User: The target is a lysozyme inhibitor LprI-like N-terminal domain-containing protein from Geminocystis, possibly just one domain of it.

Target sequence: MKMKESEAIEILNNRLKEVINKINLSLDLEGQNLLKKSQLTWIDYAQAKCELMADKFRGGTHQGLAYGYCFIEEQVNRIKELIAIENDHNNL

Starting antibody Fv: VH: QVQLVQSGAEVKKPGSSVKVSCKASGGTFGNKYLGWVRQAPGQGLEWMGVILPVVGLADYPQRFQGRVTITADESTATAYMELRSLRSDDTAVYYCARIEFSTSSGFYLPYWGQGTLVTVSS VL: DIQMTQSPSSLSASVGDRVTITCRASDMVDRYLNWYQHKPGEAPKLLIYSASKLHTGVPSRFSGSGSGTDFTLTINNLQPEDFATYYCQQINDFPFSFGGGTKVEIK

Modelled complex:
Amino acid sequence: MKMKESEAIEILNNRLKEVINKINLSLDLEGQNLLKKSQLTWIDYAQAKCELMADKFRGGTHQGLAYGYCFIEEQVNRIKELIAIENDHNNL
Amino acid sequence: QVQLVQSGAEVKKPGSSVKVSCKASGGTFGNKYLGWVRQAPGQGLEWMGVILPVVGLADYPQRFQGRVTITADESTATAYMELRSLRSDDTAVYYCARIEFSTSSGFYLPYWGQGTLVTVSS
Amino acid sequence: DIQMTQSPSSLSASVGDRVTITCRASDMVDRYLNWYQHKPGEAPKLLIYSASKLHTGVPSRFSGSGSGTDFTLTINNLQPEDFATYYCQQINDFPFSFGGGTKVEIK
């Protein structure tokens, strides 16, 4: 289970990169900088949130599982948010 | 409310394969783990494996490695469990179950499908 | 893999009795243990999670205790609907193994 979560996170990271690249094609330089800032702050937020959610299991086998479960959910939600931004911007 | 509805009973010959479906409704599908459990007549519950549908990643106990494949289709909110090279001792009721997570309690299985009887007879 | 040993494998009891079922893990599972009720023709029903937490809608006559390797399910004031098979399941480590079950039968 733990090893599968790491693999899932990597797959979702690649999907995030793909969506971000696609949005960047429709943005000017200022928009691209705003998207970059948004993504960096989202990453920091997601990591901090999931560390907090996993802290109940500190030192146990479930600390890593809880973190991974939380982060996968954050990635899925973020991909949905970015796709909505892409669709609205491109009128899709 | 979460519901899991499984495909109907099947009768199979030894050496063949079976594919049981589990359609989810109510709640999210893709980022929730879905497990498969079986019970042979007169036996206890047996864990068969799990899938995370959003990325299509599954994991199996060693004894089922190579014989079982668990898959999912997000567009239909349906998971599948295929068991190959069937033997008579694979006769069982097969359940799907949704795995929930609590930050205070960990993982647990509150939602189950109704079960699918698979009979393997020569 | 973590093995779960349940005892007894079966027991006979009367309505109103207090029954006790035990579950022992072959390795530490902390509090990551669930209890299920299973009746013929029905899906398993979650009773207890995290060793002692009562699932929504489960009567308070059910209780769970233990941590580490030794766990207990207790049914107070046994009712007619409680005659069933009960399973523990560890969720500390994959595979999420079940105990062998305890059949509670009418005396």

Where does the antibody sit?

Advisor: It covers the target's N-terminal residues M1 to K4, a helical stretch from E5 to R15, and a surface running from M53 through the loop around F57 and T61 to the helix bearing H62, Y69 and V76. All structures and binding effects here are computed, not measured.

Numbering is sequential along each chain. Antibody residues are marked heavy or light, and unmarked residues belong to the target. Each trial is compared with the template, the best design so far.

User: The first trial is heavy S105A/light I91L. Heavy S105 grazes F57, and light I91 hydrogen-bonds to H62 through its backbone. What happens?

Advisor: Predicted binding is about the same, so the template stays. The alanine still grazes F57 and the leucine keeps the backbone bond, although light N92 loses its own bond to H62. Both substitutions are conservative, which probably explains the tolerance.

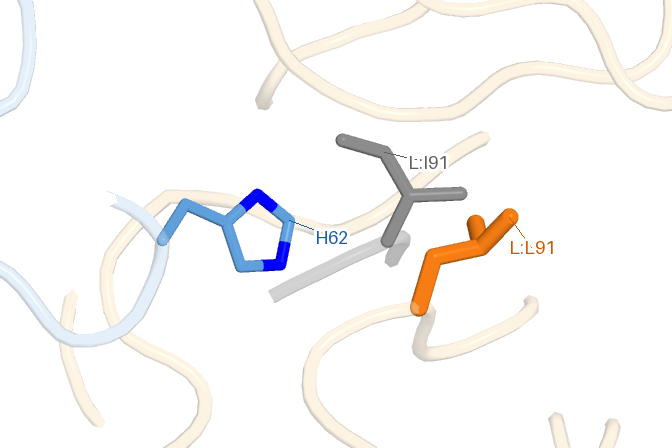
Light I91L beside H62, with the old side chain gray, the new one orange and target residues blue. Each close-up shows one of several predicted models, with close polar atoms joined by dashes; the text follows the consensus of the predictions, so the two can differ.

User: What about heavy T103P/light D30F? Heavy T103 rests against M53, while light D30 has no steady contact.

Advisor: The pair underperforms in silico. Proline still meets M53 and phenylalanine reaches G59 and G60, but light N92 loses its hydrogen bond to T61. That loss or a stiffened CDR-H3 could be responsible.

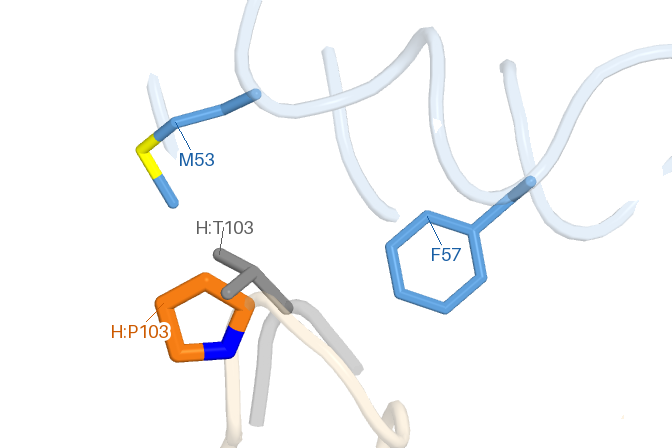
Heavy T103P with M53 and F57.

User: Light F96, in CDR-L3, lies against M1. How does light F96A fare?

Advisor: It is expected to reduce affinity sharply. Alanine makes no steady target contact, heavy K32 loses its hydrogen bond to Y69, and heavy F101 leaves F57. The ring likely both seats the methionine and supports the neighboring loops.

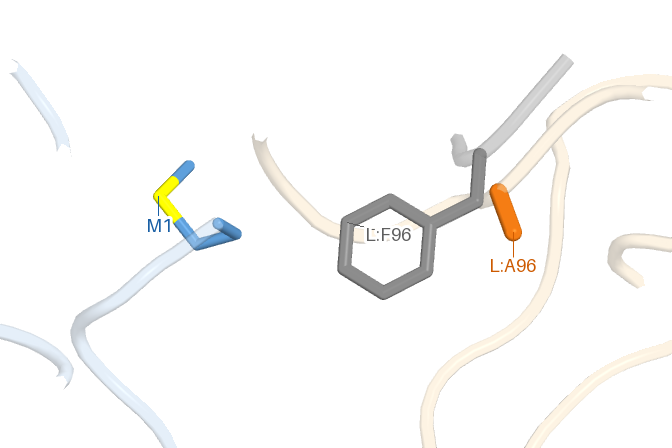
Light F96A near M1.

User: Heavy F107, in CDR-H3, touches H62, L65 and Y69. What does heavy F107L do?

Advisor: It is predicted to improve binding and becomes the template. Leucine touches only H62, but the interface rearranges. Heavy Y33 trades its hydrogen bond with E5 for one with the M3 backbone, the heavy I99 backbone bonds to Y69, and light F94 meets M1. Heavy K32 and light N92 lose bonds to Y69 and H62, respectively. The smaller side chain may let the target's N-terminus settle in better.

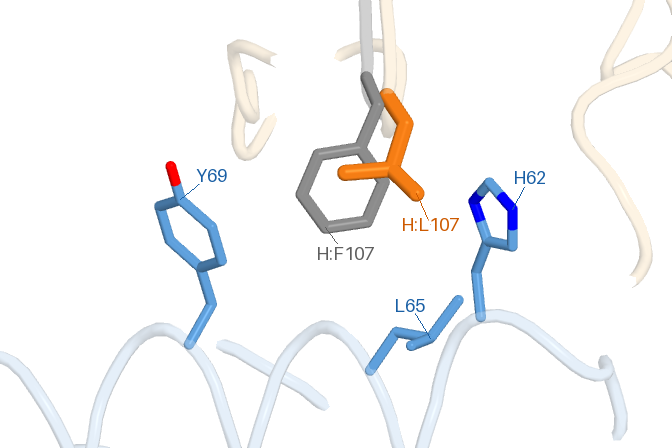
Heavy F107L with H62, L65 and Y69.

User: Next is heavy Y33R, in CDR-H1. The tyrosine bonds to the M3 backbone and lies against M3 and Y69.

Advisor: This variant comes out behind in the prediction. Arginine keeps the M3 interactions but loses contact with Y69, and the bond from heavy I99 to Y69 goes too. An aromatic ring seems better suited to bridging these two target residues.

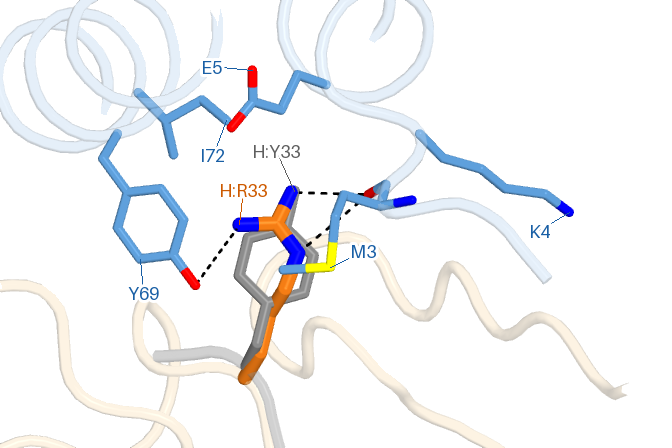
Heavy Y33R among M3, K4, E5, Y69 and I72.

User: And heavy L57Y? This CDR-H2 leucine sits against K4, E7, A8 and I11.

Advisor: The result is expected to be a weaker binder. Tyrosine gains a hydrogen bond to E7 but gives up A8 and I11. Heavy L52 leaves I72, heavy V54 loses its backbone bond to R15, and the bond from heavy Y33 to M3 breaks. The larger ring probably nudges the loop off the helix.

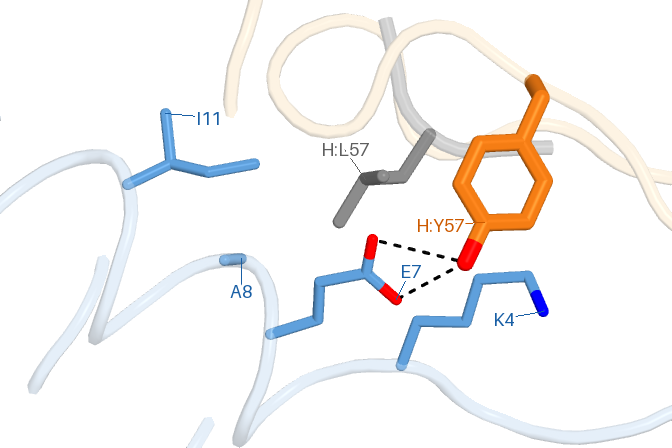
Heavy L57Y with K4, E7, A8 and I11.

User: Heavy S102 only brushes F57. Does heavy S102A matter?

Advisor: The prediction hardly moves, and the template is kept. Alanine brushes F57 in the same way, while heavy L107 picks up Y69. The serine hydroxyl appears dispensable.

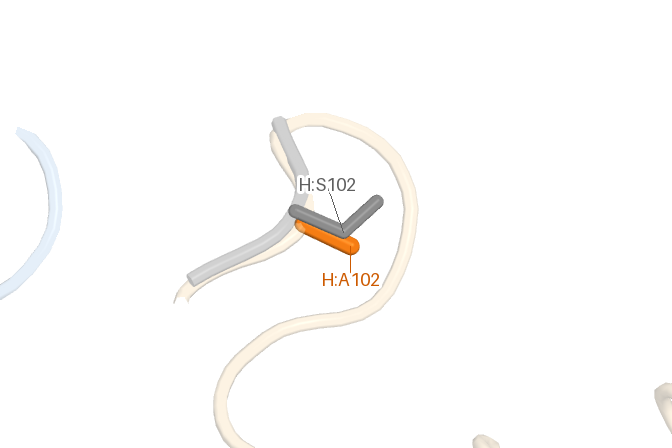
Heavy S102A, with no target residue close enough to draw.

User: Consider heavy K32Y/heavy L107F. The lysine leans on Y69 and the leucine on H62.

Advisor: Together they are predicted to impair binding. The new tyrosine scarcely reaches Y69. Phenylalanine regains L65 and Y69, but heavy Y33 switches from M3 back to E5, and heavy A58 and D59 let go of K4. The N-terminus appears less well held, though this trial cannot separate the substitutions.

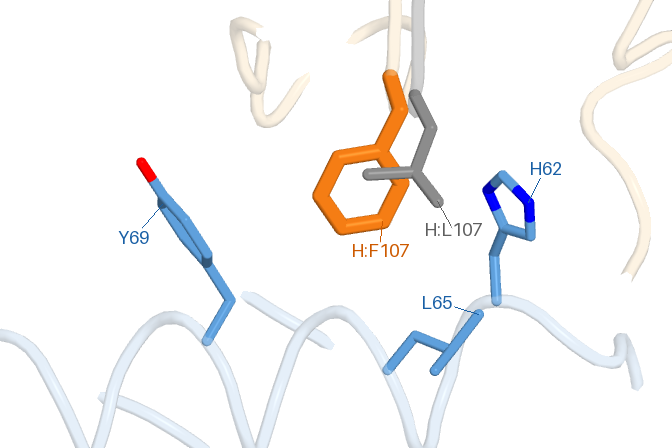
Heavy L107F with H62, L65 and Y69.

User: Light N92 touches T61 and hydrogen-bonds to it. What follows from light N92L?

Advisor: Affinity is expected to fall. Leucine makes a backbone bond to H62 but loses T61, and heavy L107 shifts from H62 to L65. A hydrocarbon side chain cannot replace the amide's hydrogen bonding, which likely accounts for the cost.

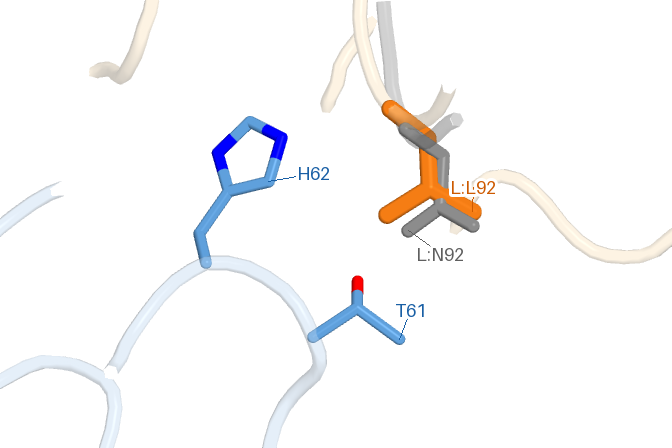
Light N92L beside T61 and H62.

User: How about heavy N31T/light I91L? Heavy N31 skims Y69, I72, E73 and V76, and light I91 has its backbone bond to H62.

Advisor: This combination outperforms the template in silico and replaces it. Threonine settles against V76, plausibly helped by its methyl group, and leucine preserves the H62 bond. Light I91L was part of a neutral pair earlier, which points toward the threonine, but neither is tested alone.

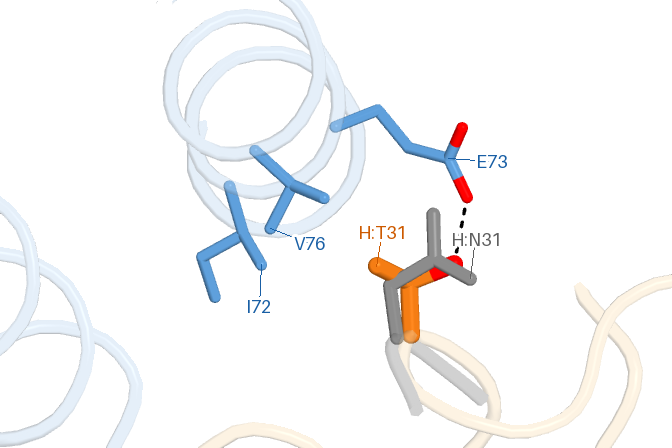
Heavy N31T with I72, E73 and V76.

User: Now take light Y32D/light L91G. The CDR-L1 tyrosine lies against H62, and the leucine's backbone bonds to that same histidine.

Advisor: The design falls behind in the prediction. Aspartate touches and hydrogen-bonds to H62, but glycine loses the backbone bond and only grazes M3. Heavy Y33 also leaves M3, and heavy L52 leaves I72. Removing two bulky side chains may leave the surroundings of H62 poorly supported.

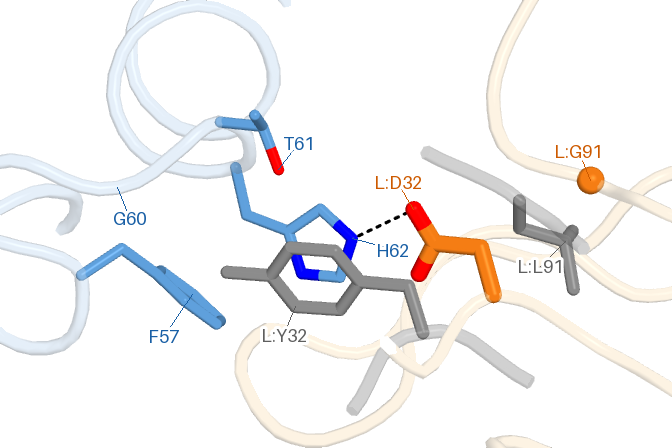
Light Y32D/light L91G with F57, G60, T61 and H62.

User: What of heavy L57F/light F96T? In this template, heavy L57 contacts E7 and A8, and light F96 contacts M3.

Advisor: A much weaker binder is expected. The new phenylalanine spreads over K4, E7, A8 and I11, but threonine has no steady contact. Heavy Y33 loses its bond to M3, heavy I99 its contact there, and heavy A58 its bond to K4. The large drop with light F96A makes the missing light-chain ring the main suspect, although heavy L57F may contribute.

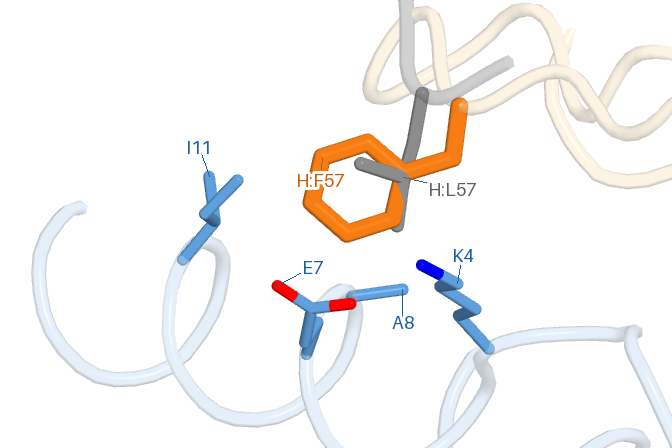
Heavy L57F with K4, E7, A8 and I11.

User: Heavy S102K/light D93E changes a serine that brushes F57 and an aspartate with no steady contact. Is there an effect?

Advisor: Predicted binding is essentially unchanged, so neither is carried forward. Lysine merely brushes F57, and glutamate finds no partner. Both positions seem too peripheral for these changes to count.

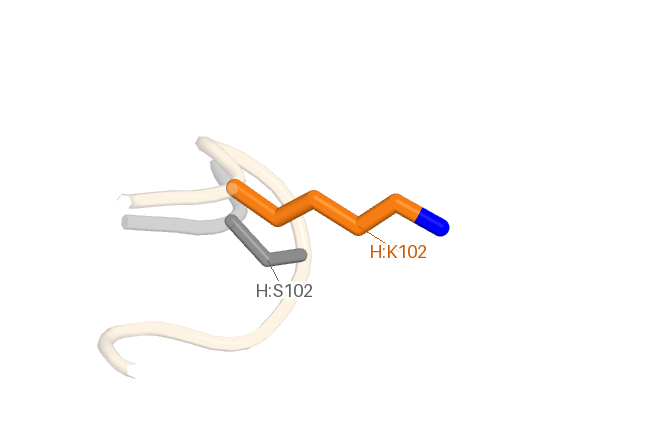
Heavy S102K, with no target residue near enough to show.

User: Heavy L107 currently touches H62 and L65. What does heavy L107F do by itself?

Advisor: It underperforms in silico. The ring contacts only H62, heavy Y33 loses its M3 bond, heavy I99 leaves M3, and light N92 sits less closely against T61. The bond from heavy Y33 to M3 is absent in each comparison with phenylalanine here, suggesting that the ring hinders the seating of the N-terminus.

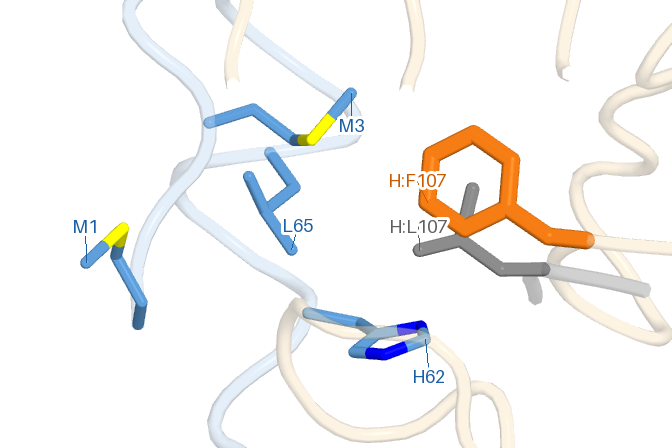
Heavy L107F with M1, M3, H62 and L65.

User: Heavy E100D/heavy T103S shrinks two CDR-H3 residues. The glutamate has no steady contact, and the threonine rests on M53.

Advisor: The pair is expected to enhance affinity and becomes the template. Aspartate grazes Y69, serine skims M53, K56 and F57, and heavy F101 gains H62. These light contacts explain little. The loop may settle better with smaller side chains, but neither substitution can be credited alone.

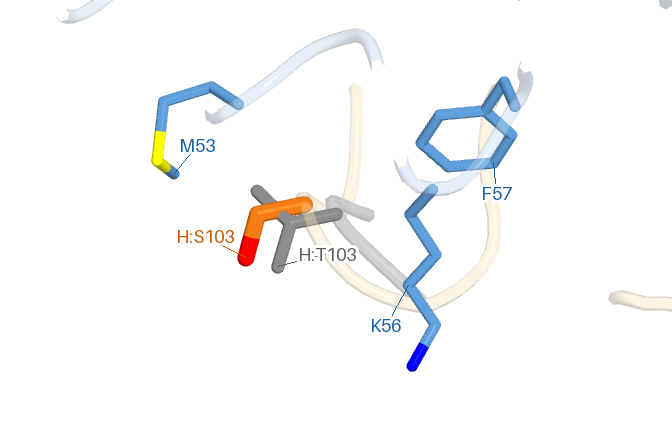
Heavy T103S with M53, K56 and F57.

User: Light F94 lies against M1. What happens with light F94Y?

Advisor: It comes out level in the prediction and is not adopted. Tyrosine contacts K2 and M3 instead, and heavy L107 also reaches M3. Either aromatic ring seems able to cover the N-terminus.

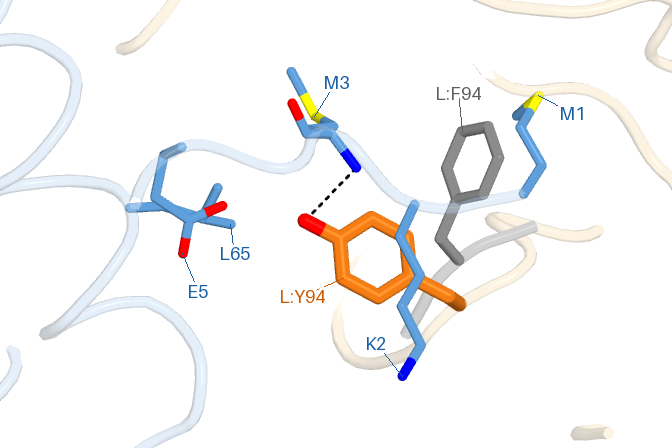
Light F94Y with M1, K2, M3, E5 and L65.

User: And heavy G106A/light F94R? The glycine is just within reach of F57 and H62, and the phenylalanine touches M1.

Advisor: This is predicted to impair binding severely. Alanine meets H62, and salt bridges form from the arginine to E5 and from heavy K32 to E73. However, the position 94 contact with M1 disappears, heavy Y33 loses its M3 bond, and heavy I99 loses both M3 and Y69. Charge may be a poor replacement for the ring, or the added methyl may distort CDR-H3.

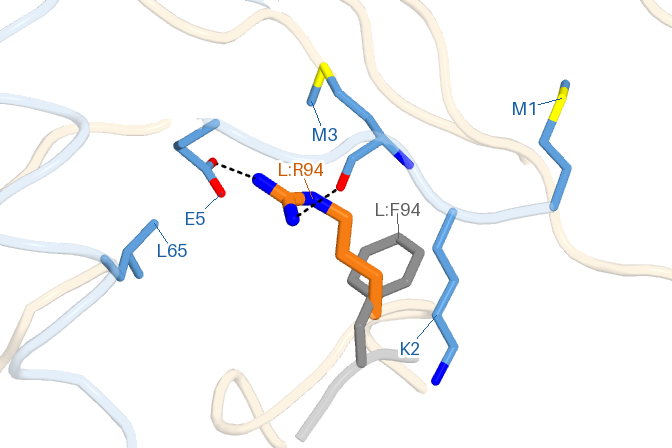
Light F94R with M1, K2, M3, E5 and L65.

User: Heavy F101 spans F57, H62, L65, A66 and Y69. How does heavy F101N compare?

Advisor: Expected affinity stays about the same, and the template stands. Asparagine keeps Y69 and hydrogen-bonds to the A66 backbone. Heavy K32 gains a salt bridge to E73, and heavy Y33 a backbone bond to Y69, while light F96 leaves M3. The polar gains may offset the lost nonpolar contact.

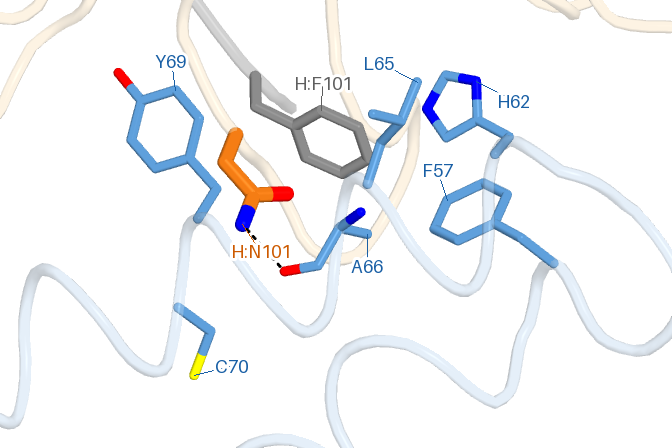
Heavy F101N with F57, H62, L65, A66, Y69 and C70.

User: Which design is best overall?

Advisor: It is the one carrying heavy N31T/heavy E100D/heavy T103S/heavy F107L/light I91L. It far outperforms the starting antibody in silico, and its interface is predicted with confidence.

Final sequence: VH: QVQLVQSGAEVKKPGSSVKVSCKASGGTFGTKYLGWVRQAPGQGLEWMGVILPVVGLADYPQRFQGRVTITADESTATAYMELRSLRSDDTAVYYCARIDFSSSSGLYLPYWGQGTLVTVSS VL: DIQMTQSPSSLSASVGDRVTITCRASDMVDRYLNWYQHKPGEAPKLLIYSASKLHTGVPSRFSGSGSGTDFTLTINNLQPEDFATYYCQQLNDFPFSFGGGTKVEIK

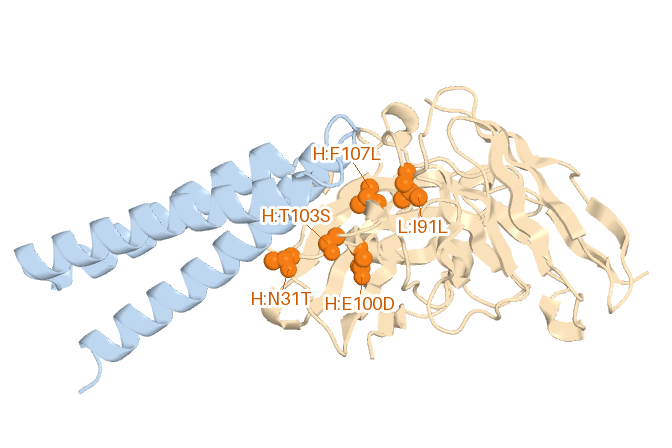
The final complex, with the target pale blue, the antibody pale orange and the side chains that differ from the start as orange spheres.

User: What does this target want from a binder?

Advisor: The predictions favor a nonpolar cradle for M1 and M3, with aromatic rings at light 96 and light 94, and tyrosine at heavy 33 linking the M3 backbone to Y69. They prefer leucine to phenylalanine at heavy 107, near H62, and leucine to tyrosine at heavy 57, against A8 and I11. Light 92 favors asparagine for bonding to T61, and the best design keeps light Y32 and L91 around H62.

Heavy T31, which meets V76 and hydrogen-bonds to E73 in the final model, is favored as part of a pair, as are heavy D100 and S103. Heavy 102 is permissive, and heavy 101 accepts phenylalanine or asparagine.

The predictions argue against small residues at light 96, arginine at heavy 33, and trading established nonpolar contacts for an extra hydrogen bond or salt bridge when that unseats the target's N-terminus.